Side-chain substitutions in a nanobody against a Trm112 family protein

The starting design was a 115-residue nanobody that sat against a strand of its target, a Trm112 family protein from the TACK group.

Target sequence: MKYPTVDIIACPTCKYYPLNLKVFRETKVRAPSVTRKPFCEIFCALHNKYVIELTHIDCEECLTHDIVWGILCCPNCKEYYPIILGVPIMYPPYLRQNLRIKALLNIFTRKFRLDLANILCNT

Starting nanobody: QVQLQESGGGLVQAGGSLRLSCAVSGISISTYSMYWYRQAPGKQRELVAIIFVNGQTYYADSAKGRFTISRDNTKNTVYLQMDNLKPEDTAVYYCNAYRDHREYWGQGTQVTVSS

Predicted starting complex, target first:
Amino acid sequence: MKYPTVDIIACPTCKYYPLNLKVFRETKVRAPSVTRKPFCEIFCALHNKYVIELTHIDCEECLTHDIVWGILCCPNCKEYYPIILGVPIMYPPYLRQNLRIKALLNIFTRKFRLDLANILCNT
Amino acid sequence: QVQLQESGGGLVQAGGSLRLSCAVSGISISTYSMYWYRQAPGKQRELVAIIFVNGQTYYADSAKGRFTISRDNTKNTVYLQMDNLKPEDTAVYYCNAYRDHREYWGQGTQVTVSS
Repeated sequence: MKYPTVDIIACPTCKYYPLNLKVFRETKVRAPSVTRKPFCEIFCALHNKYVIELTHIDCEECLTHDIVWGILCCPNCKEYYPIILGVPIMYPPYLRQNLRIKALLNIFTRKFRLDLANILCNT
Repeated sequence: QVQLQESGGGLVQAGGSLRLSCAVSGISISTYSMYWYRQAPGKQRELVAIIFVNGQTYYADSAKGRFTISRDNTKNTVYLQMDNLKPEDTAVYYCNAYRDHREYWGQGTQVTVSS
């Protein structure tokens, strides 16, 4: 997952924007050419600030990051959406009955050995 | 291989401060979340603080407002600033990292807070 993904998503449960991103692990990758600055329209997740508040822009550096493990927290409804092997699981809890989604959530839980989602998103 | 070395522990009076350091080798801390845990005698190891790759932090309720986790990516070092220390903060403090399904722990540093 790239940091700019946060610019274009809202909470699938309550529509709150922006979600709070916590990154457990990322890798560095070769970034594509940046054709516009700022790259994001509304919210810069790299700096955790709205684009209008930025005094400098690091979009080339931003696009070298690839988020492997993380969590998206809704500050409004406290729901969480894990990022598993670079894929954000953007299903509200009542849609997580799919066996593949359950298996992916189980991988995240075993990886960190704690229910960090409930702890992290209630702060 | 990955090595974590804690330092900065010791004996301090209640109300005092300590700064713990965790020097890391074998991985770059710039791409991993880093953790502080503590274990008091006869108790289970408990999470104290997390610093995420993107600079956000988490603190256990017992640490909020008194402890500050930080990092220096250029020194590959994580810090725990502990202020307003209390006797109940007495524990061995451990730095932790997770790589490739394996946890890495330091040997710990003893923090003792006298009343």

All structures and outcomes here were computed predictions, not laboratory measurements. Residues are numbered sequentially along each chain, not by an antibody scheme.

The nanobody's Thr31 and Ser33, in CDR1, and Val53, in CDR2, formed backbone hydrogen bonds with target Glu26, Phe24 and Val23, respectively. Also in CDR2, Phe52 lay between that strand and the target's helical Leu120, Asn54 and Gln56 added hydrogen bonds, and Tyr58 rested near the target's C-terminus. In CDR3, Tyr98 met target Lys111, while Asp100 and Glu103 formed salt bridges with target Arg25 and Arg113. Each variant was made from the best design so far, called the parent sequence.

1. The predicted effect of Tyr35Arg and Tyr58Phe on binding was severely detrimental. Tyr35, in CDR1, had grazed target Phe24 and Phe112, and Tyr58 had rested on target Ile119, Leu120 and Thr123. The variant could not be placed reliably. A charge beside two phenylalanines may have been costly, but its effect was inseparable from the loss of the Tyr58 hydroxyl.

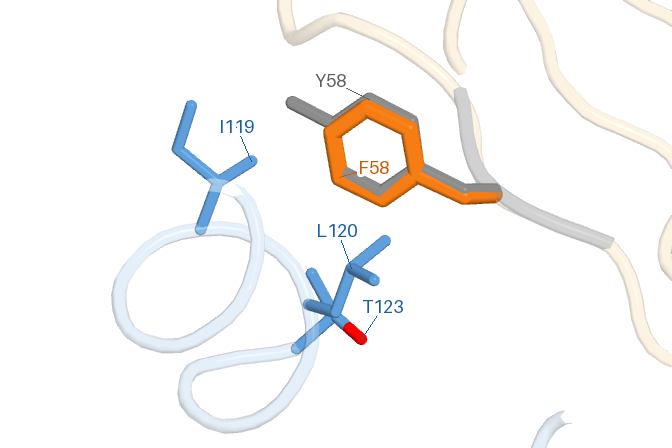
Tyr58Phe is overlaid on the parent's pose, with the old side chain gray, the new one orange, and target Ile119, Leu120 and Thr123 blue. Each close-up shows one of several predicted models, with close polar atoms joined by dashes; the discussion ignores those that don't recur across predictions.

2. The outcome of Tyr32Trp, Ser33Thr, Ile50Met and Val53Ile was a loss of predicted binding. In CDR2, Met50 reached target Leu114, and Ile53 spread along the strand. CDR1, however, lost its backbone hydrogen bonds to target Phe24 and Glu26, and Trp32 gave up the tyrosine's contact with target Arg25. The added bulk may have pushed the two backbones apart.

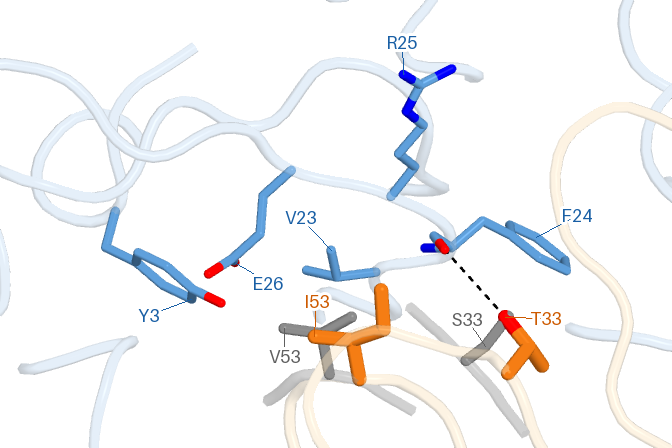
Val53Ile and Ser33Thr are shown with target Val23, Phe24, Arg25 and Glu26.

3. When Val53Thr and Tyr58Arg were introduced, predicted binding weakened sharply. Val53 had lain against target Val23 and Glu26, and Tyr58 against target Ile119 and Leu120. No dependable pose emerged. Both substitutions put polar groups where the parent relied on packing, a plausible reason for the loss.

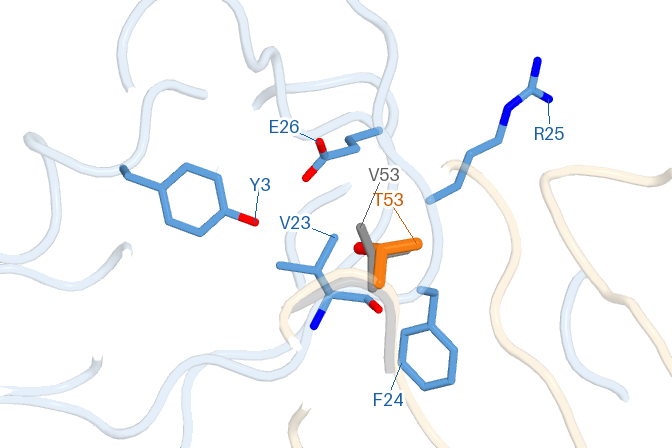
Val53Thr is overlaid on the parent's pose beside target Val23, Phe24, Arg25 and Glu26.

4. With Tyr32Phe, Tyr58Lys, Tyr98Met and Glu103Arg included, the binder was predicted to underperform the parent sequence by a wide margin. It adopted another pose, in which Lys58 hydrogen-bonded to target Tyr16, Met98 met target Glu41, Arg103 met target Ile52, and Phe32 had no consistent partner. Placing lysine at a nonpolar patch and reversing the charge opposite target Arg113 may both have disfavored the original site.

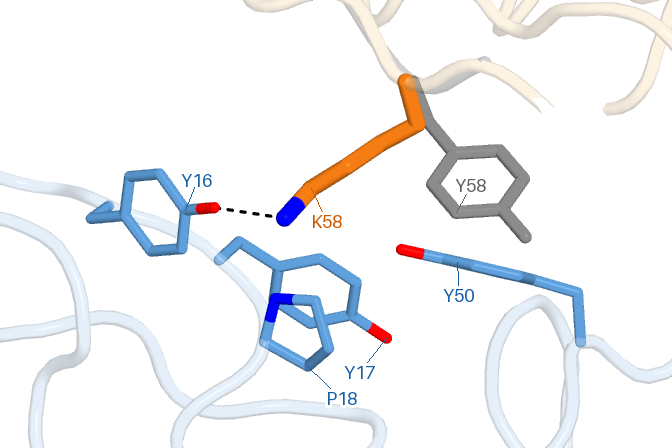
Tyr58Lys is shown near target Tyr16, Tyr17, Pro18 and Tyr50, with the parent overlaid on the variant's pose.

5. Given His101Tyr and Glu103Asp, both in CDR3, predicted binding rose. His101 had only brushed target Lys111, whereas Tyr101 lay against target Trp69. The shorter Asp103 lost the salt bridge to target Arg113 in this model. The new aromatic contact may have outweighed that loss, although neither substitution was tested alone. Both entered the parent sequence.

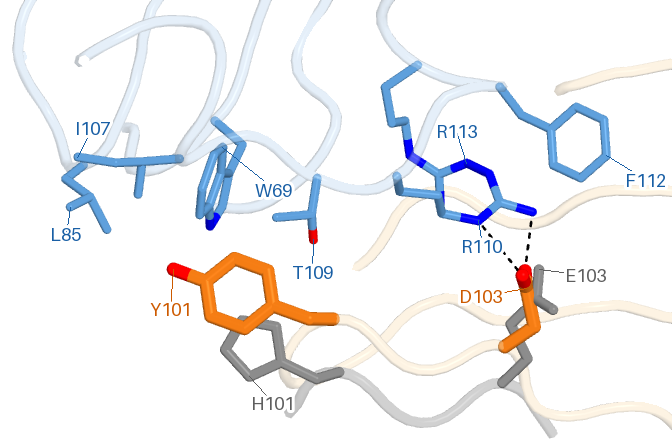
His101Tyr and Glu103Asp are shown with target Trp69, Phe112 and Arg113.

6. The computed effect of Tyr32Phe and Phe52Ile on binding was detrimental. Tyr32 had hydrogen-bonded to target Arg25, and Phe52 had covered target Lys22, Val23, Phe24 and Leu120. The nanobody shifted to a different pose, leaving Phe32 without a lasting contact and Ile52 against target Ile42. Isoleucine is hydrophobic, but it may have lacked the breadth of the ring it replaced.

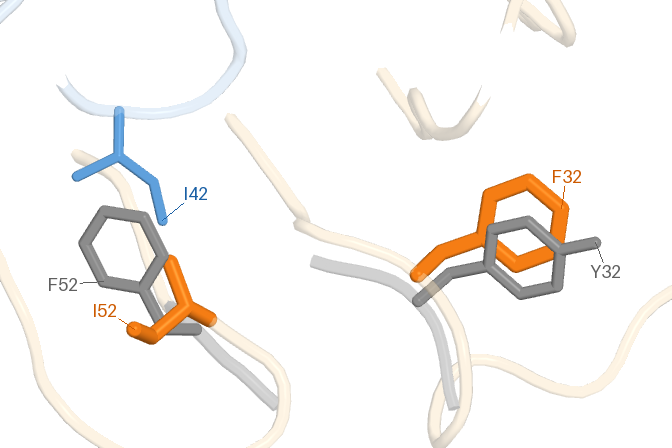
Phe52Ile and Tyr32Phe are shown with target Ile42, with the parent overlaid on the variant's pose.

7. The outcome of Ser33Ala and Tyr98Asp was a gain in predicted binding. Ala33 gave up serine's extra hydrogen bond but kept the backbone pairing and packing with target Phe24. Tyr98 had leaned on target Arg113 in the parent, whereas Asp98 only skimmed target Lys111 and Phe112. Elsewhere, Gln56 gained contact with target Lys22, and Tyr35 left target Arg113. A methyl group may suit the neighboring phenylalanine, and an acid the basic surroundings, but the contacts did not clearly explain the gain. Both substitutions were carried forward.

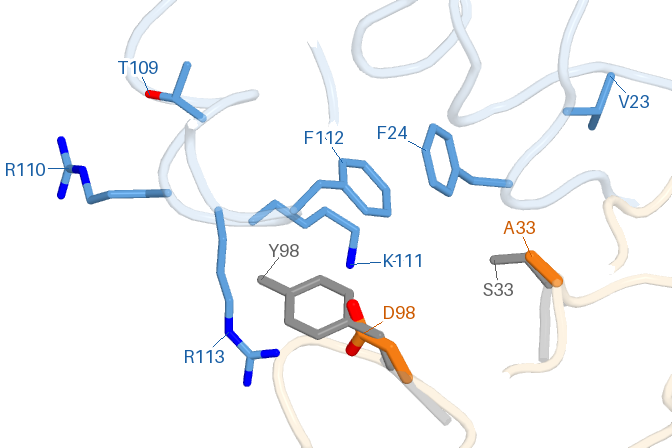
Tyr98Asp and Ser33Ala are shown with target Phe24, Lys111, Phe112 and Arg113.

8. When Tyr32Asn, Phe52Thr, Asp98Pro and Asp103Ser were introduced, modelled binding weakened. Thr52 retained only target Phe24 among the ring's partners, and Asn32 lost the hydrogen bond to target Arg25. Ser103 lacked the salt bridge that Asp103 made with target Arg113 in this parent, while Pro98 stayed peripheral. The binder's Arg99 also approached the like-charged target Arg25. Any of these changes could have contributed.

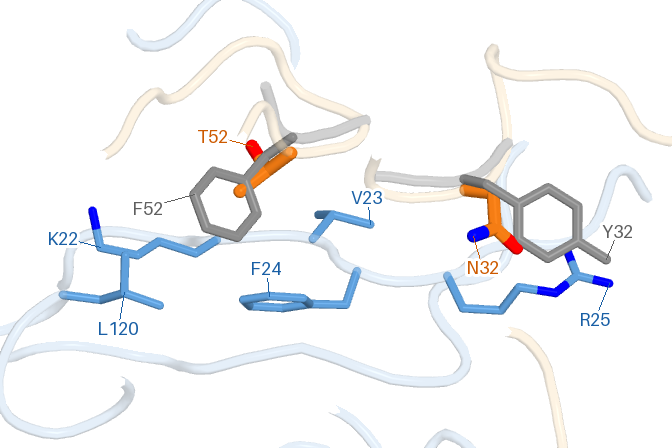
Phe52Thr and Tyr32Asn are shown with target Lys22, Val23, Phe24, Arg25 and Leu120.

9. With Thr31His and Phe52Lys included, the binder was expected to fall far below the parent sequence. Thr31 had paired with the backbone of target Glu26, and Phe52 had bridged strand and helix. The variant had no trustworthy pose to inspect. Burying a flexible, charged lysine beside target Phe24 and Leu120 was probably unfavorable, though the histidine may also have mattered.

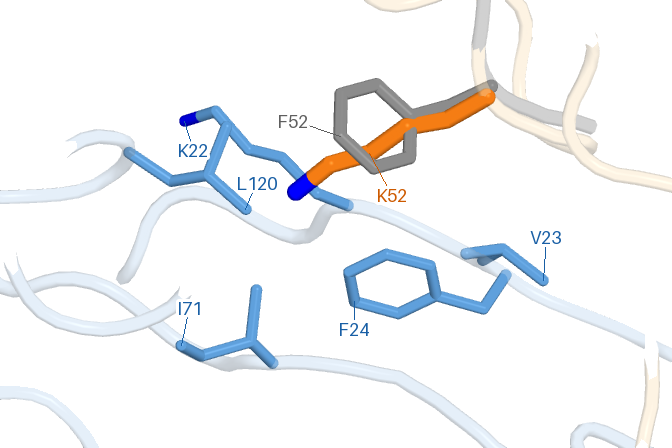
Phe52Lys is overlaid on the parent's pose among target Lys22, Val23, Phe24 and Leu120.

10. Given Asp98Glu and Tyr101Leu, predicted binding stayed about level. The longer Glu98 made fuller contact with target Lys111, and Leu101 lay against that lysine, as Tyr101 did in this parent. This part of CDR3 seemed tolerant of changes in side-chain shape. The parent sequence was retained.

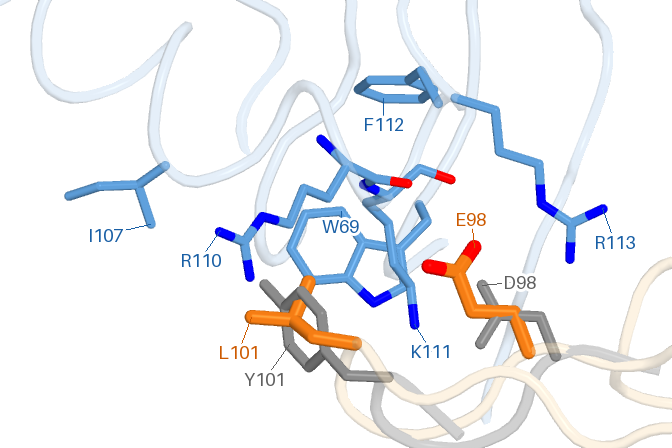
Tyr101Leu and Asp98Glu are shown with target Trp69, Lys111, Phe112 and Arg113.

11. The predicted effect of Ile50Leu and Phe52Asp on binding was strongly detrimental. Leu50 settled against target Leu120, but Asp52 exchanged the ring's broad packing for a hydrogen bond to the backbone of target Val23. Nearby, the binder's Asn54 lost its bonds to the backbone of target Leu21 and Val23. New hydrogen bonds to target Tyr3 and Lys22 apparently could not compensate.

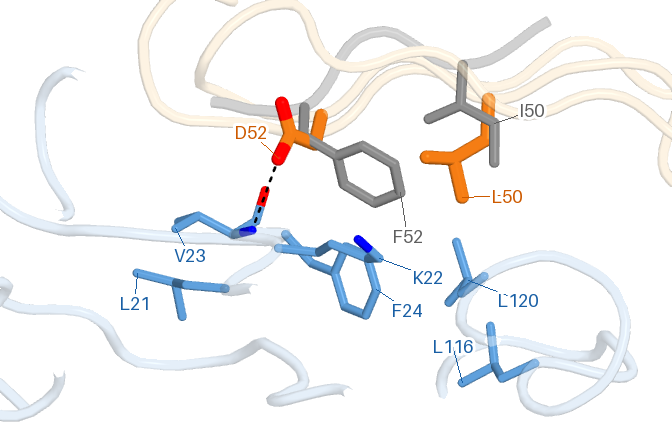
Phe52Asp and Ile50Leu are shown with target Val23, Phe24, Leu116 and Leu120.

12. The outcome of Thr31Val, Tyr32Thr, Tyr35Trp and Tyr101His was a gain in computed binding. Where Tyr35 had made only glancing contact, Trp35 pressed against target Phe24, Phe112 and Leu116. Val31 preserved the backbone bond to target Glu26, Thr32 lost the hydrogen bond to target Arg25, and the restored His101 left target Lys111. The larger indole plausibly filled a hydrophobic patch, although no variant isolated it. All four substitutions passed into the parent sequence.

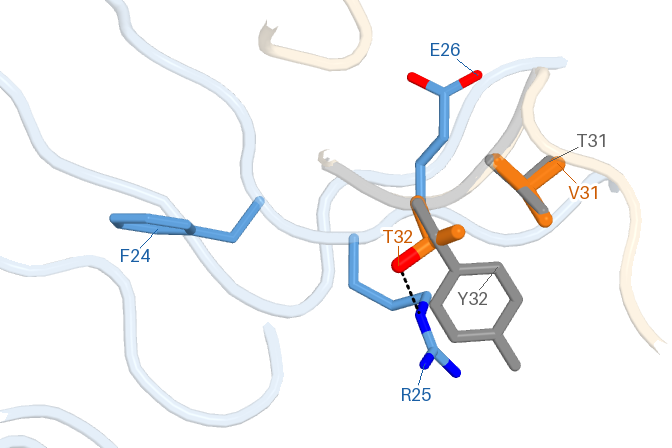
Thr31Val and Tyr32Thr are shown with target Phe24, Arg25 and Glu26.

13. When Ile27Glu and Thr32Ile were introduced into CDR1, predicted binding stayed about the same. Ile27 had lacked a regular partner, whereas Glu27 formed a salt bridge with target Arg25. Ile32, like the threonine, scarcely reached the strand. A surface ion pair often does little more than repay the cost of displacing water, which may have applied here. Neither substitution was kept.

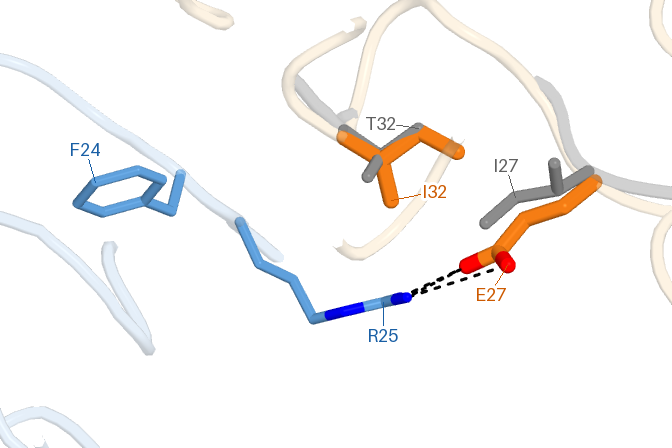
Thr32Ile and Ile27Glu are shown with target Phe24 and Arg25.

14. With Val31Ile and Phe52His included, the binder was predicted to underperform the parent sequence greatly. His52 still covered target Lys22, Val23 and Phe24 but no longer reached Leu120. Ile31 kept only its backbone bond to target Glu26, and Trp35 lost its packing against target Phe24. The smaller, more polar ring seemed a poor replacement for phenylalanine, though Ile31 may have shared responsibility.

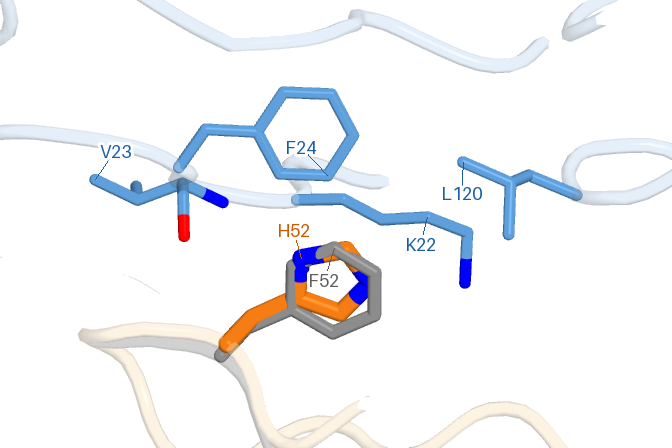
Phe52His is shown with target Lys22, Val23, Phe24 and Leu120.

15. Given Val31Thr, Thr32Tyr, Gln56Gly and Arg99His, modelled binding stayed roughly level. Thr31 and Tyr32 both hydrogen-bonded to target Arg25, and His99 sat more closely against target Phe112 than the arginine had. Gly56, lacking a side chain, gave up the glutamine's contacts with target Asn20, Leu21 and Lys22. Gains and losses may have cancelled, and the parent sequence was unchanged.

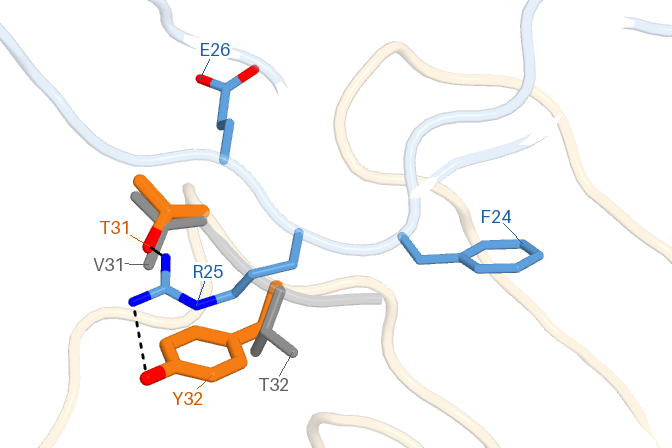
Val31Thr and Thr32Tyr are shown with target Phe24, Arg25 and Glu26.

16. The predicted effect of Val53His and Asn54Val on binding was severely detrimental. Val53 had fitted against target Val23 and Glu26, and Asn54 had hydrogen-bonded to the backbone of target Leu21 and Val23. The variant's placement was too uncertain to interpret. Histidine may have crowded the strand, and a valine side chain cannot hydrogen-bond as an amide does.

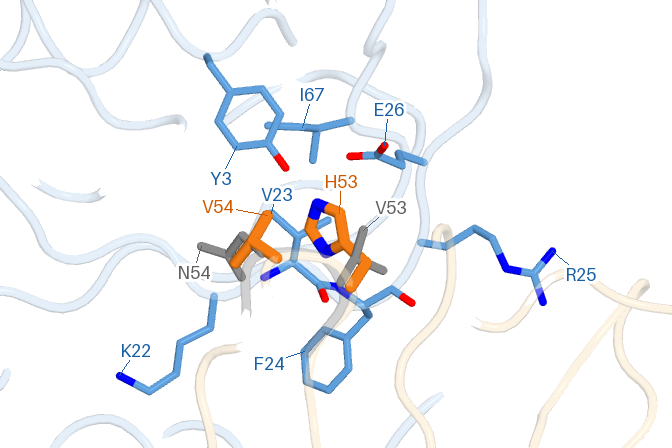
Val53His and Asn54Val are overlaid on the parent's pose beside target Tyr3, Val23 and Glu26.

The best design overall was variant 12, which had a confidently modelled interface and was predicted to bind far better than the starting nanobody. Its net substitutions were Thr31Val, Tyr32Thr, Ser33Ala, Tyr35Trp, Tyr98Asp and Glu103Asp.

Final nanobody: QVQLQESGGGLVQAGGSLRLSCAVSGISISVTAMWWYRQAPGKQRELVAIIFVNGQTYYADSAKGRFTISRDNTKNTVYLQMDNLKPEDTAVYYCNADRDHRDYWGQGTQVTVSS

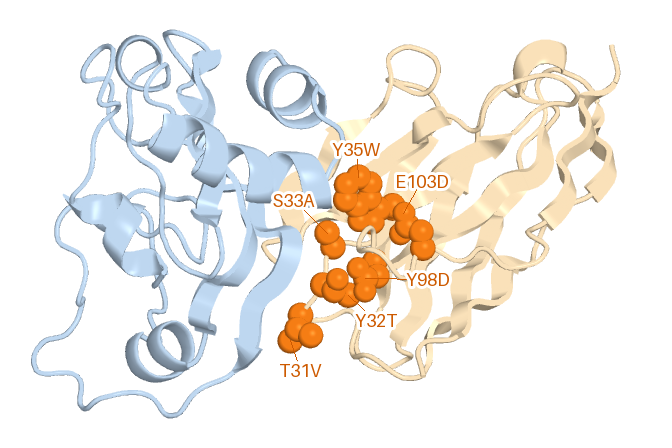
The whole final complex is shown with the target pale blue, the binder pale orange, and side chains that differ from the start as orange spheres.

For this target, the predictions favored a binder that followed the strand from Asn20 to Glu26 and covered the adjoining hydrophobic surface. Binder positions 31, 33 and 53 supplied the backbone pairing and suited compact side chains: valine or threonine, alanine, and valine, respectively. The amides of binder Asn54 and Gln56 extended the hydrogen bonding. The binder's aromatic Trp35, Phe52 and Tyr58 covered target Phe24, Phe112, Leu116, Ile119 and Leu120. Every variant that replaced Phe52 or Tyr58 lost predicted binding, although each also carried other substitutions.

Binder positions 32, 98 and 101 were more permissive, and acidic CDR3 residues appeared to suit the nearby basic surface, with Asp100 pairing with target Lys111 in the final design. The predictions argued against charges at binder positions 35, 52 and 58, a smaller or more polar residue at 52, and added bulk at 33 and 53. Extra polar contacts with target Arg25 brought no evident net benefit.